A minibinder for a Zn-ribbon OB-fold protein

One arginine stands out at this site, a positive charge at the end of a strand, surrounded by mostly uncharged side chains. It belongs to our target, a Zn-ribbon domain-containing OB-fold protein from Bacillales. The structures and binding effects we will discuss are a model's plausible estimates, and none has been measured.

Here is the target: MEALKILPTPTIETQIFWDACQQEKLLVQQCKECEHVQFYPRLMCTNCSSREVGWIESSGFAKVVTYTIVHRPILPAYQKEAPYILAVVQLEEGPTMMTNIVNCNHDSIKCGLQVKVLFQDWEKGFLVPVFEPI

And here is the starting binder, 71 residues long: GLWREGDYFYLDVDGEELYVSNKENVNYLKDKEARKELAEMLANAVYPHEYMGYYDEELVEEILKALEKLQ

The two are predicted to dock like this:
């Protein structure tokens, strides 16, 4: 039995983010009260708890903070893509996000590697942000 | 459980085995913040989460404790 990749399920918090991804735009949030920039969408600022949180477009440039190479994932849908790089990157705007690094020689991955966003069709045209070396 | 052989990590969760590697893992084991990020990455590799930074906190804590024992 061939398993399909699990697609994100947009929520009230994340719908705007995922809609923008379908237009190949990576959004982050910025608090209107304290100017904190956060990646993971929330209904309020994670720094000061203000509900006055806006959306801004990220440049999509980032650097690798940490990574691991997954040689044998548990879920069948991900086994056909193994080995793959799972990473935390720090966006130019400040916040970090977990993502995949693609188009990268696995011997070349390292902390500090400069990367940029691209949008990958995971299933049936649903675009998901991943990163590749500059 | 979790164990290490060189640059490779093996994680057994409920009879399912995850197999990963990172050549820089020694630094992560020494740095508490990096260790937390590694634990979150390993938890995501076990069960990819769709909720944007919402991790299985119980699994993350279990992995974190196991990483601390590998030092």
């Amino acid at each position: 039995m061939e398993a399909l990749k699990i697609l994100p399920t947009p929520t009230i918090e994340t719908q705007i983010f995922w809609d923008a991804c379908q237009q190949e735009k990576l959004l982050v949030q910025q608090c209107k009260e304290c100017e904190h920039v956060q990646f993971y969408p929330r209904l309020m600022c994670t720094n000061c708890s203000s509900r006055e949180v806006g959306w801004i477009e990220s440049s999509g440039f980032a650097k690798v903070v940490t990574y691991t190479i997954v040689h044998r994932p548990i879920l069948p849908a991900y086994q056909k893509e193994a080995p793959y790089i799972l990473a935390v990157v720090q966006l130019e705007e400040g916040p970090t996000m977990m993502t995949n690094i693609v188009n990268c020689n696995h011997d070349s991955i390292k902390c500090g590697l400069q990367v940029k966003v691209l949008f990958q069709d995971w299933e049936k045209g649903f675009l998901v942000p991943v990163f590749e070396p500059i | 459980g979790l164990w290490r052989e060189g640059d490779y990590f093996y994680l057994d969760v409920d009879g399912e085995e995850l197999y990963v590697s990172n050549k820089e893992n020694v630094n992560y084991l020494k740095d508490k913040e990096a260790r937390k990020e590694l634990a979150e990455m390993l938890a995501n590799a076990v069960y990819p989460h769709e909720y944007m930074g919402y991790y299985d906190e119980e699994l993350v804590e279990e992995i974190l404790k196991a990483l601390e024992k590998l030092q």

That arginine is Arg72, and it forms a salt bridge with Glu17 in the binder's third strand. From the binder's first helix, Met41 lies against the target's sheet, including Leu86, Val88 and Met98. From a binder loop, Met52 reaches an aromatic patch around target Phe17 and Trp18. Each candidate edits the binder and is compared with the working design, the best one so far.

We begin with Glu50→Ala, which is a much poorer predicted binder. This loop glutamate rests against target Ile6, and with alanine the model cannot place the binder reliably. The longer side chain may support the loop, though that contact hardly explains so large a loss. Glu50 stays.

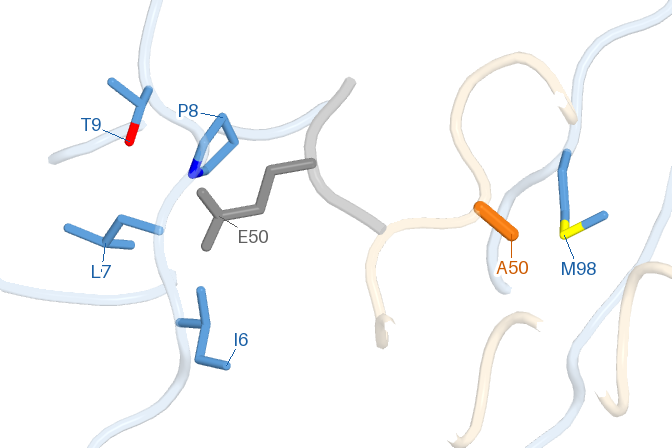
Glu50→Ala overlaid on the earlier pose near target Ile6, with the old side chain gray, the new one orange and target residues blue. The close-ups each come from a single predicted structure, whose polar contacts are dashed; a bond that most other predictions lack is treated as absent in the text.

With Pro48→Asn, predicted affinity is lower. The proline sits in the same loop, against target Leu75 and Tyr78, while the asparagine version has no dependable pose. Proline's ring is nonpolar and restrains the backbone, and either property could matter, so we keep it.

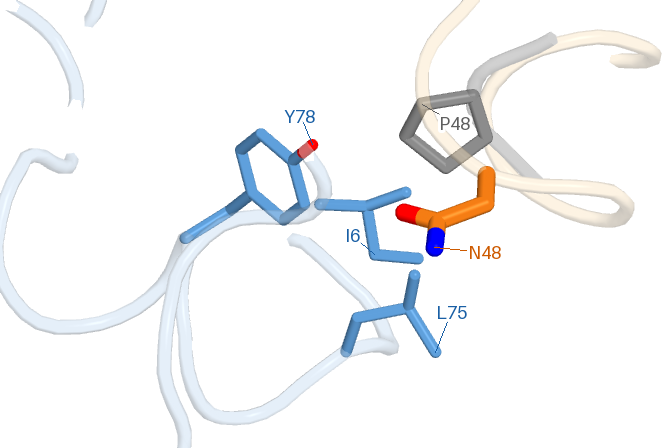
Pro48→Asn overlaid on the earlier pose, with target Leu75 and Tyr78.

Leu64→Glu is favored by the calculation and becomes the working design. Neither residue, out on the second helix, makes lasting contact with the target. Yet the pose shifts: binder Gly15 gains a backbone hydrogen bond to target Arg72, and binder Glu16 leans on target His71 and bonds to its backbone. The effect is presumably indirect.

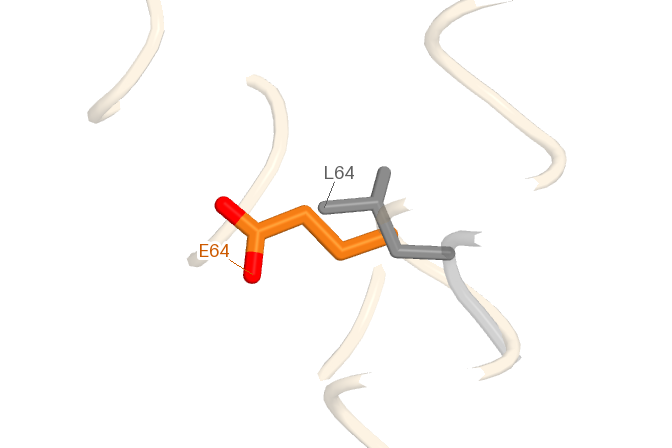
Leu64→Glu, with no target residue close enough to draw.

For Tyr19→Lys + Glu24→Phe + Glu37→Leu, the predicted effect is positive, and all three carry forward. Tyr19 lay against target Tyr67, with a backbone bond to Thr68. The pose moves again, and Lys19 pairs backbone to backbone with target His71 and Arg72. Phe24 meets target Tyr67 and Thr68, which is new contact for that position. Leu37 gives up the glutamate's hydrogen bond to target Thr96 and sits against Thr66 and Val88.

Binder Tyr8 now reaches target His71, and the Glu17 salt bridge returns as the recent Gly15 and Glu16 bonds disappear. Strand pairing and nonpolar contact may both help, but we cannot divide the credit.

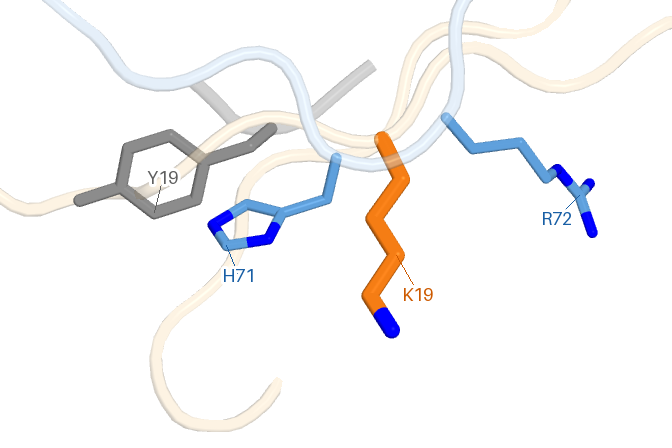
Tyr19→Lys beside target His71 and Arg72, with the old binder overlaid on the new pose.

Val13→Met + Val20→Asn is predicted to destabilize the complex severely. These strand valines touch target Ile74 and Val70, respectively, and without them the pose is uncertain. Valine suits both a strand and a nonpolar neighbor, so the flexible methionine or the polar asparagine could be responsible. Both valines remain.

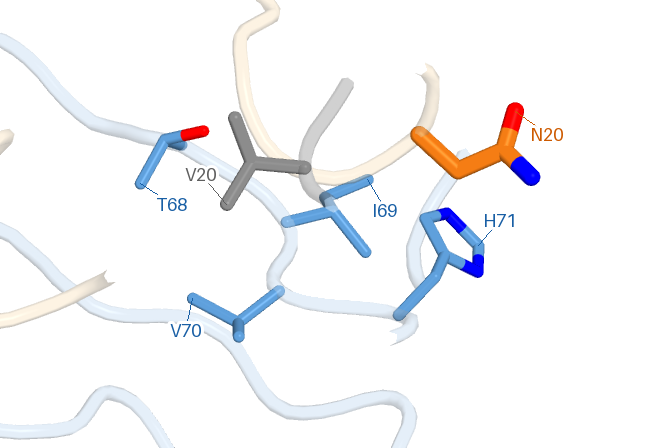
Val20→Asn near target Ile69, Val70 and His71.

Leu18→Val + Asn44→Lys + Tyr51→Phe leaves predicted affinity about the same. Val18 keeps the leucine's contact with target Ile74, and Lys44 adds target Leu86 to the existing Met98 contact. Lacking a hydroxyl, Phe51 loses the hydrogen bond to the backbone of target Pro129, but stays on Trp18 and reaches Pro8, Trp122 and Val128. Gains and losses may cancel, and the working design is unchanged.

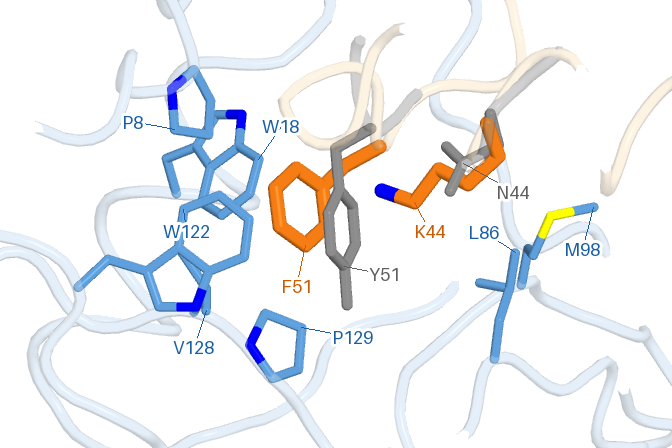
Tyr51→Phe + Asn44→Lys, with target Trp18, Leu86, Met98 and Pro129.

Asn44→Leu + Tyr54→Glu gives a better predicted binder, which we adopt. Where asparagine met only target Met98, leucine also covers Leu86, a natural match for these greasy side chains. At loop position 54, the hydrogen bond to target Glu13 is lost, and the glutamate merely grazes Thr9. Binder His49 gains target Leu7, while binder Tyr51 gains Met97 and a hydrogen bond to Thr99. The leucine is an appealing explanation, but it is never tested alone.

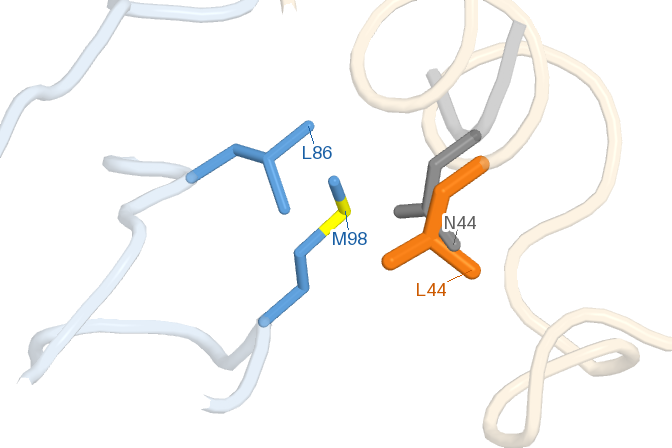
Asn44→Leu beside target Leu86 and Met98.

Tyr8→His + Glu17→Met + Glu54→Met is strongly disfavored by the calculation, and we set it aside. His8 still touches target His71, and Met54 only brushes Thr9 and Thr11. Met17 has a backbone hydrogen bond to target Arg72 but no charge for the salt bridge, a plausible cost. Binder Met52 also loses target Thr14.

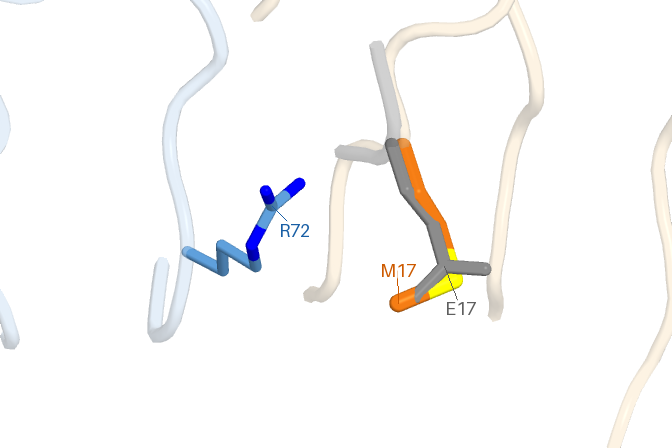
Glu17→Met beside target Arg72.

Predicted affinity is far lower with Tyr8→Ala + Val20→Thr, so neither is kept. Alanine is too short to reach target His71 as the tyrosine does. Threonine preserves the contact with target Val70, but brings a hydroxyl to a nonpolar neighbor. Either could hurt, and a new hydrogen bond from binder Asn22 to target Thr68 does not compensate.

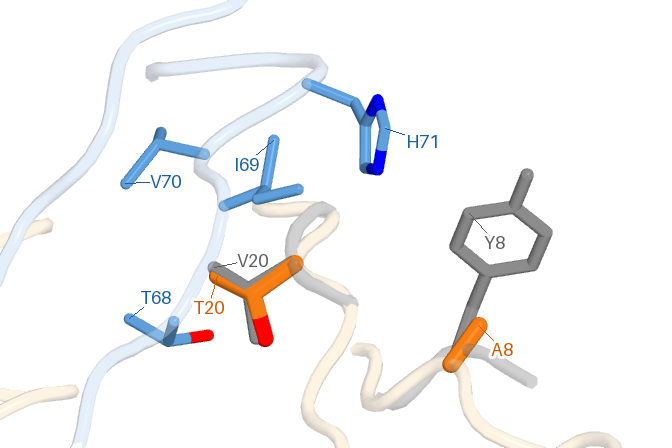
Tyr8→Ala + Val20→Thr, with target Val70 and His71.

Tyr28→Trp is essentially neutral in the calculation. Neither ring at this loop position stays in contact with the target, although binder Glu40 now touches target Met98. The working design keeps its tyrosine.

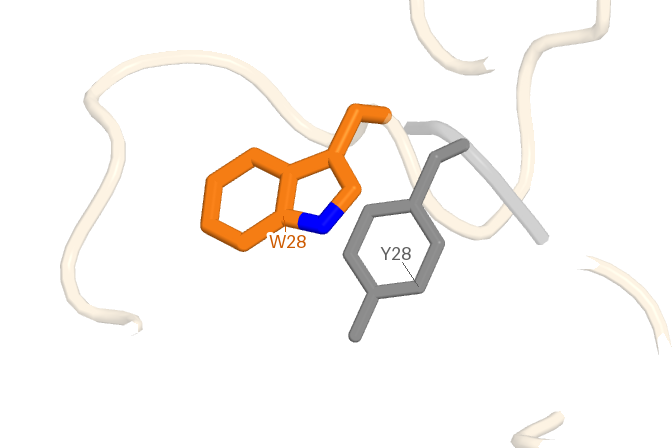
Tyr28→Trp, with no target residue within drawing range.

For Leu18→Asp + Lys23→Phe + Pro48→Asn, the predicted effect is sharply negative, and we discard the set. Leu18 and Pro48 lie against target Ile74 and Tyr78, while Lys23 skims Tyr67. No reliable pose survives the edits. Asn48 was already unfavorable alone, and placing a charge beside Ile74 may add to the damage.

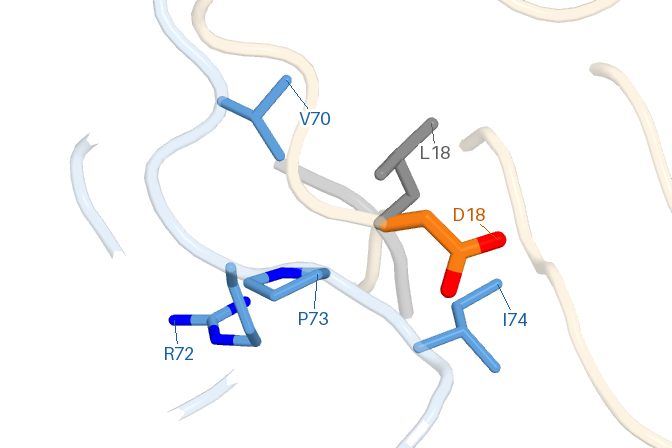
Leu18→Asp overlaid on the earlier pose, with target Val70, Arg72 and Ile74.

Tyr51→Lys is a poorer predicted binder, so the tyrosine stays. Lysine still touches target Trp18 and Val128 and reaches Trp122, but loses Met97, Pro129 and the hydrogen bonds to Thr99 and the Pro129 backbone. Since phenylalanine was tolerated in an earlier combination, this largely nonpolar pocket probably values the ring more than the hydroxyl.

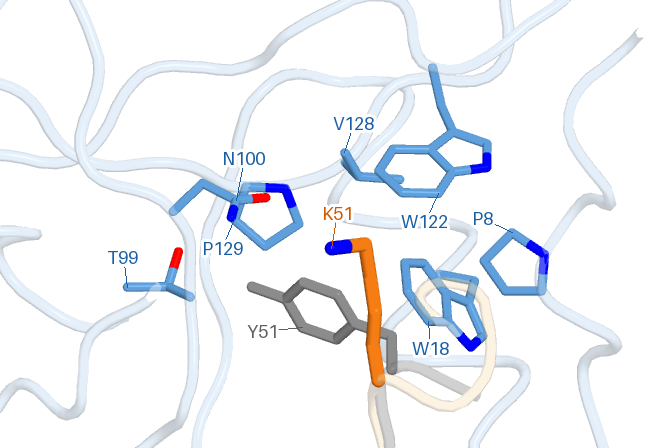
Tyr51→Lys among target Trp18, Thr99, Trp122, Val128 and Pro129.

Asn25→Phe + Pro48→Leu is predicted to destabilize the complex greatly and is dropped. Loop residue Asn25 has no regular target partner, whereas Pro48 meets target Tyr78. With both replaced, the binder's placement is uncertain. Leucine is nonpolar too, which hints that proline's shape matters, though Phe25 could be the cause.

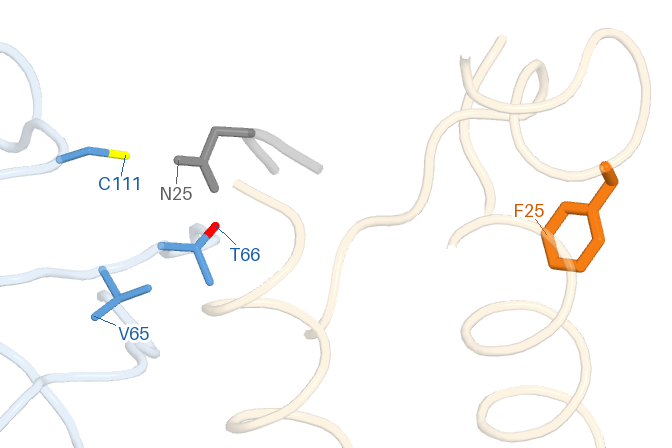
Asn25→Phe overlaid on the earlier pose, near target Val65, Thr66 and Cys111.

With Tyr8→His + Ser21→Tyr + Phe24→Tyr, predicted affinity falls steeply, and we keep none of them. Ser21 pairs with the backbone of target Ile69 and hydrogen-bonds to Thr68 and His71, while the rings at 8 and 24 cover target His71 and Tyr67. The edited binder has no trustworthy pose. A bulky tyrosine may crowd the strand pairing, but the other edits could contribute.

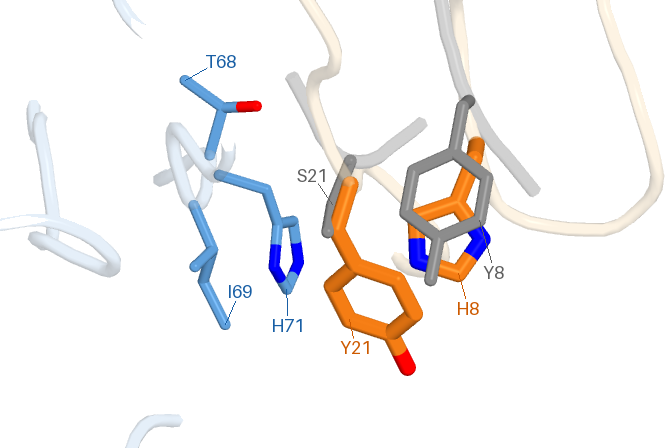
Ser21→Tyr + Tyr8→His, with target Thr68, Ile69 and His71.

Tyr28→Trp + Leu38→Phe is predicted to stabilize the complex and becomes the working design. Trp28 again stays clear of the target, and binder Glu40 again meets target Met98. In the first helix, Phe38 just reaches target Thr68, where leucine had no steady contact. Because Trp28 alone was neutral, the gain points to Phe38, alone or together with it. So light a contact explains little, and better packing within the binder is one possibility.

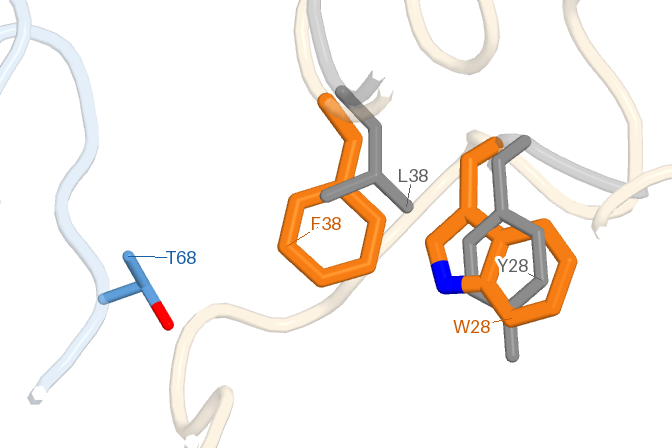
Tyr28→Trp + Leu38→Phe, with target Thr68.

Tyr8→Ser + Glu17→Arg + Lys23→Ile is a far poorer predicted binder and is not adopted. Ile23 sits more fully on target Tyr67 than the lysine did, but Ser8 loses target His71. Arg17 has a backbone bond to target Arg72, yet replaces the salt bridge with a like charge. The lost ring and the reversed charge are both plausible causes.

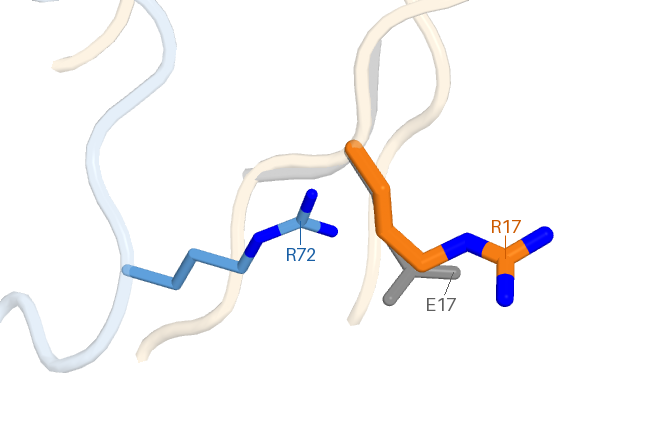
Glu17→Arg beside target Arg72.

The best design therefore carries Tyr19→Lys + Glu24→Phe + Tyr28→Trp + Glu37→Leu + Leu38→Phe + Asn44→Leu + Tyr54→Glu + Leu64→Glu. It is a much better predicted binder than the start, with a confidently modelled interface.

Its sequence is: GLWREGDYFYLDVDGEELKVSNKFNVNWLKDKEARKLFAEMLALAVYPHEYMGEYDEELVEEIEKALEKLQ

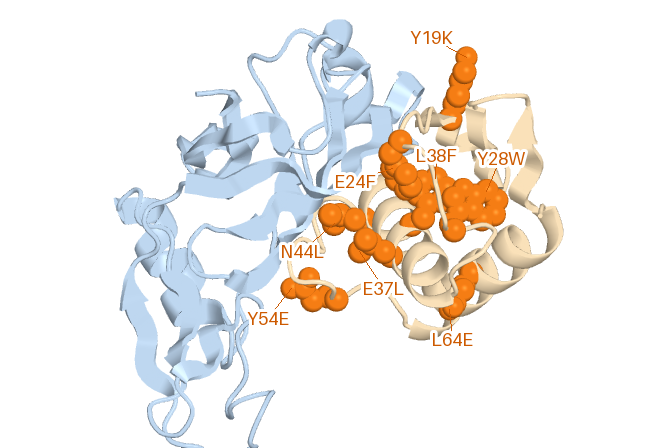
The final complex, with the target pale blue, the binder pale orange and side chains that differ from the start as orange spheres.

So what does this target want? The predictions favor a binder strand paired along target Thr68 to Arg72, through binder Lys19 and a small, polar Ser21. They favor an acid at binder 17 facing target Arg72, and tyrosine at binder 8 against target His71, although the evidence for these comes from combined edits. Beside them, nonpolar side chains at binder 13, 18 and 20 cover target Ile74 and Val70.

The target's sheet around Leu86, Val88 and Met98 takes nonpolar helix residues, here Leu37, Met41 and Leu44, with binder Phe24 and Phe38 near target Thr66 and Thr68. In the binder's loop, the predictions favor proline at 48, glutamate over alanine at 50, and an aromatic ring at 51 against target Trp18. Binder Met52 fills the adjoining aromatic patch, though it and Met41 are never varied. The calculation argues against polar residues facing target Val70 and Ile74, bulk at binder 21, losing the acid opposite Arg72, and replacing the loop's proline or its ring at 51.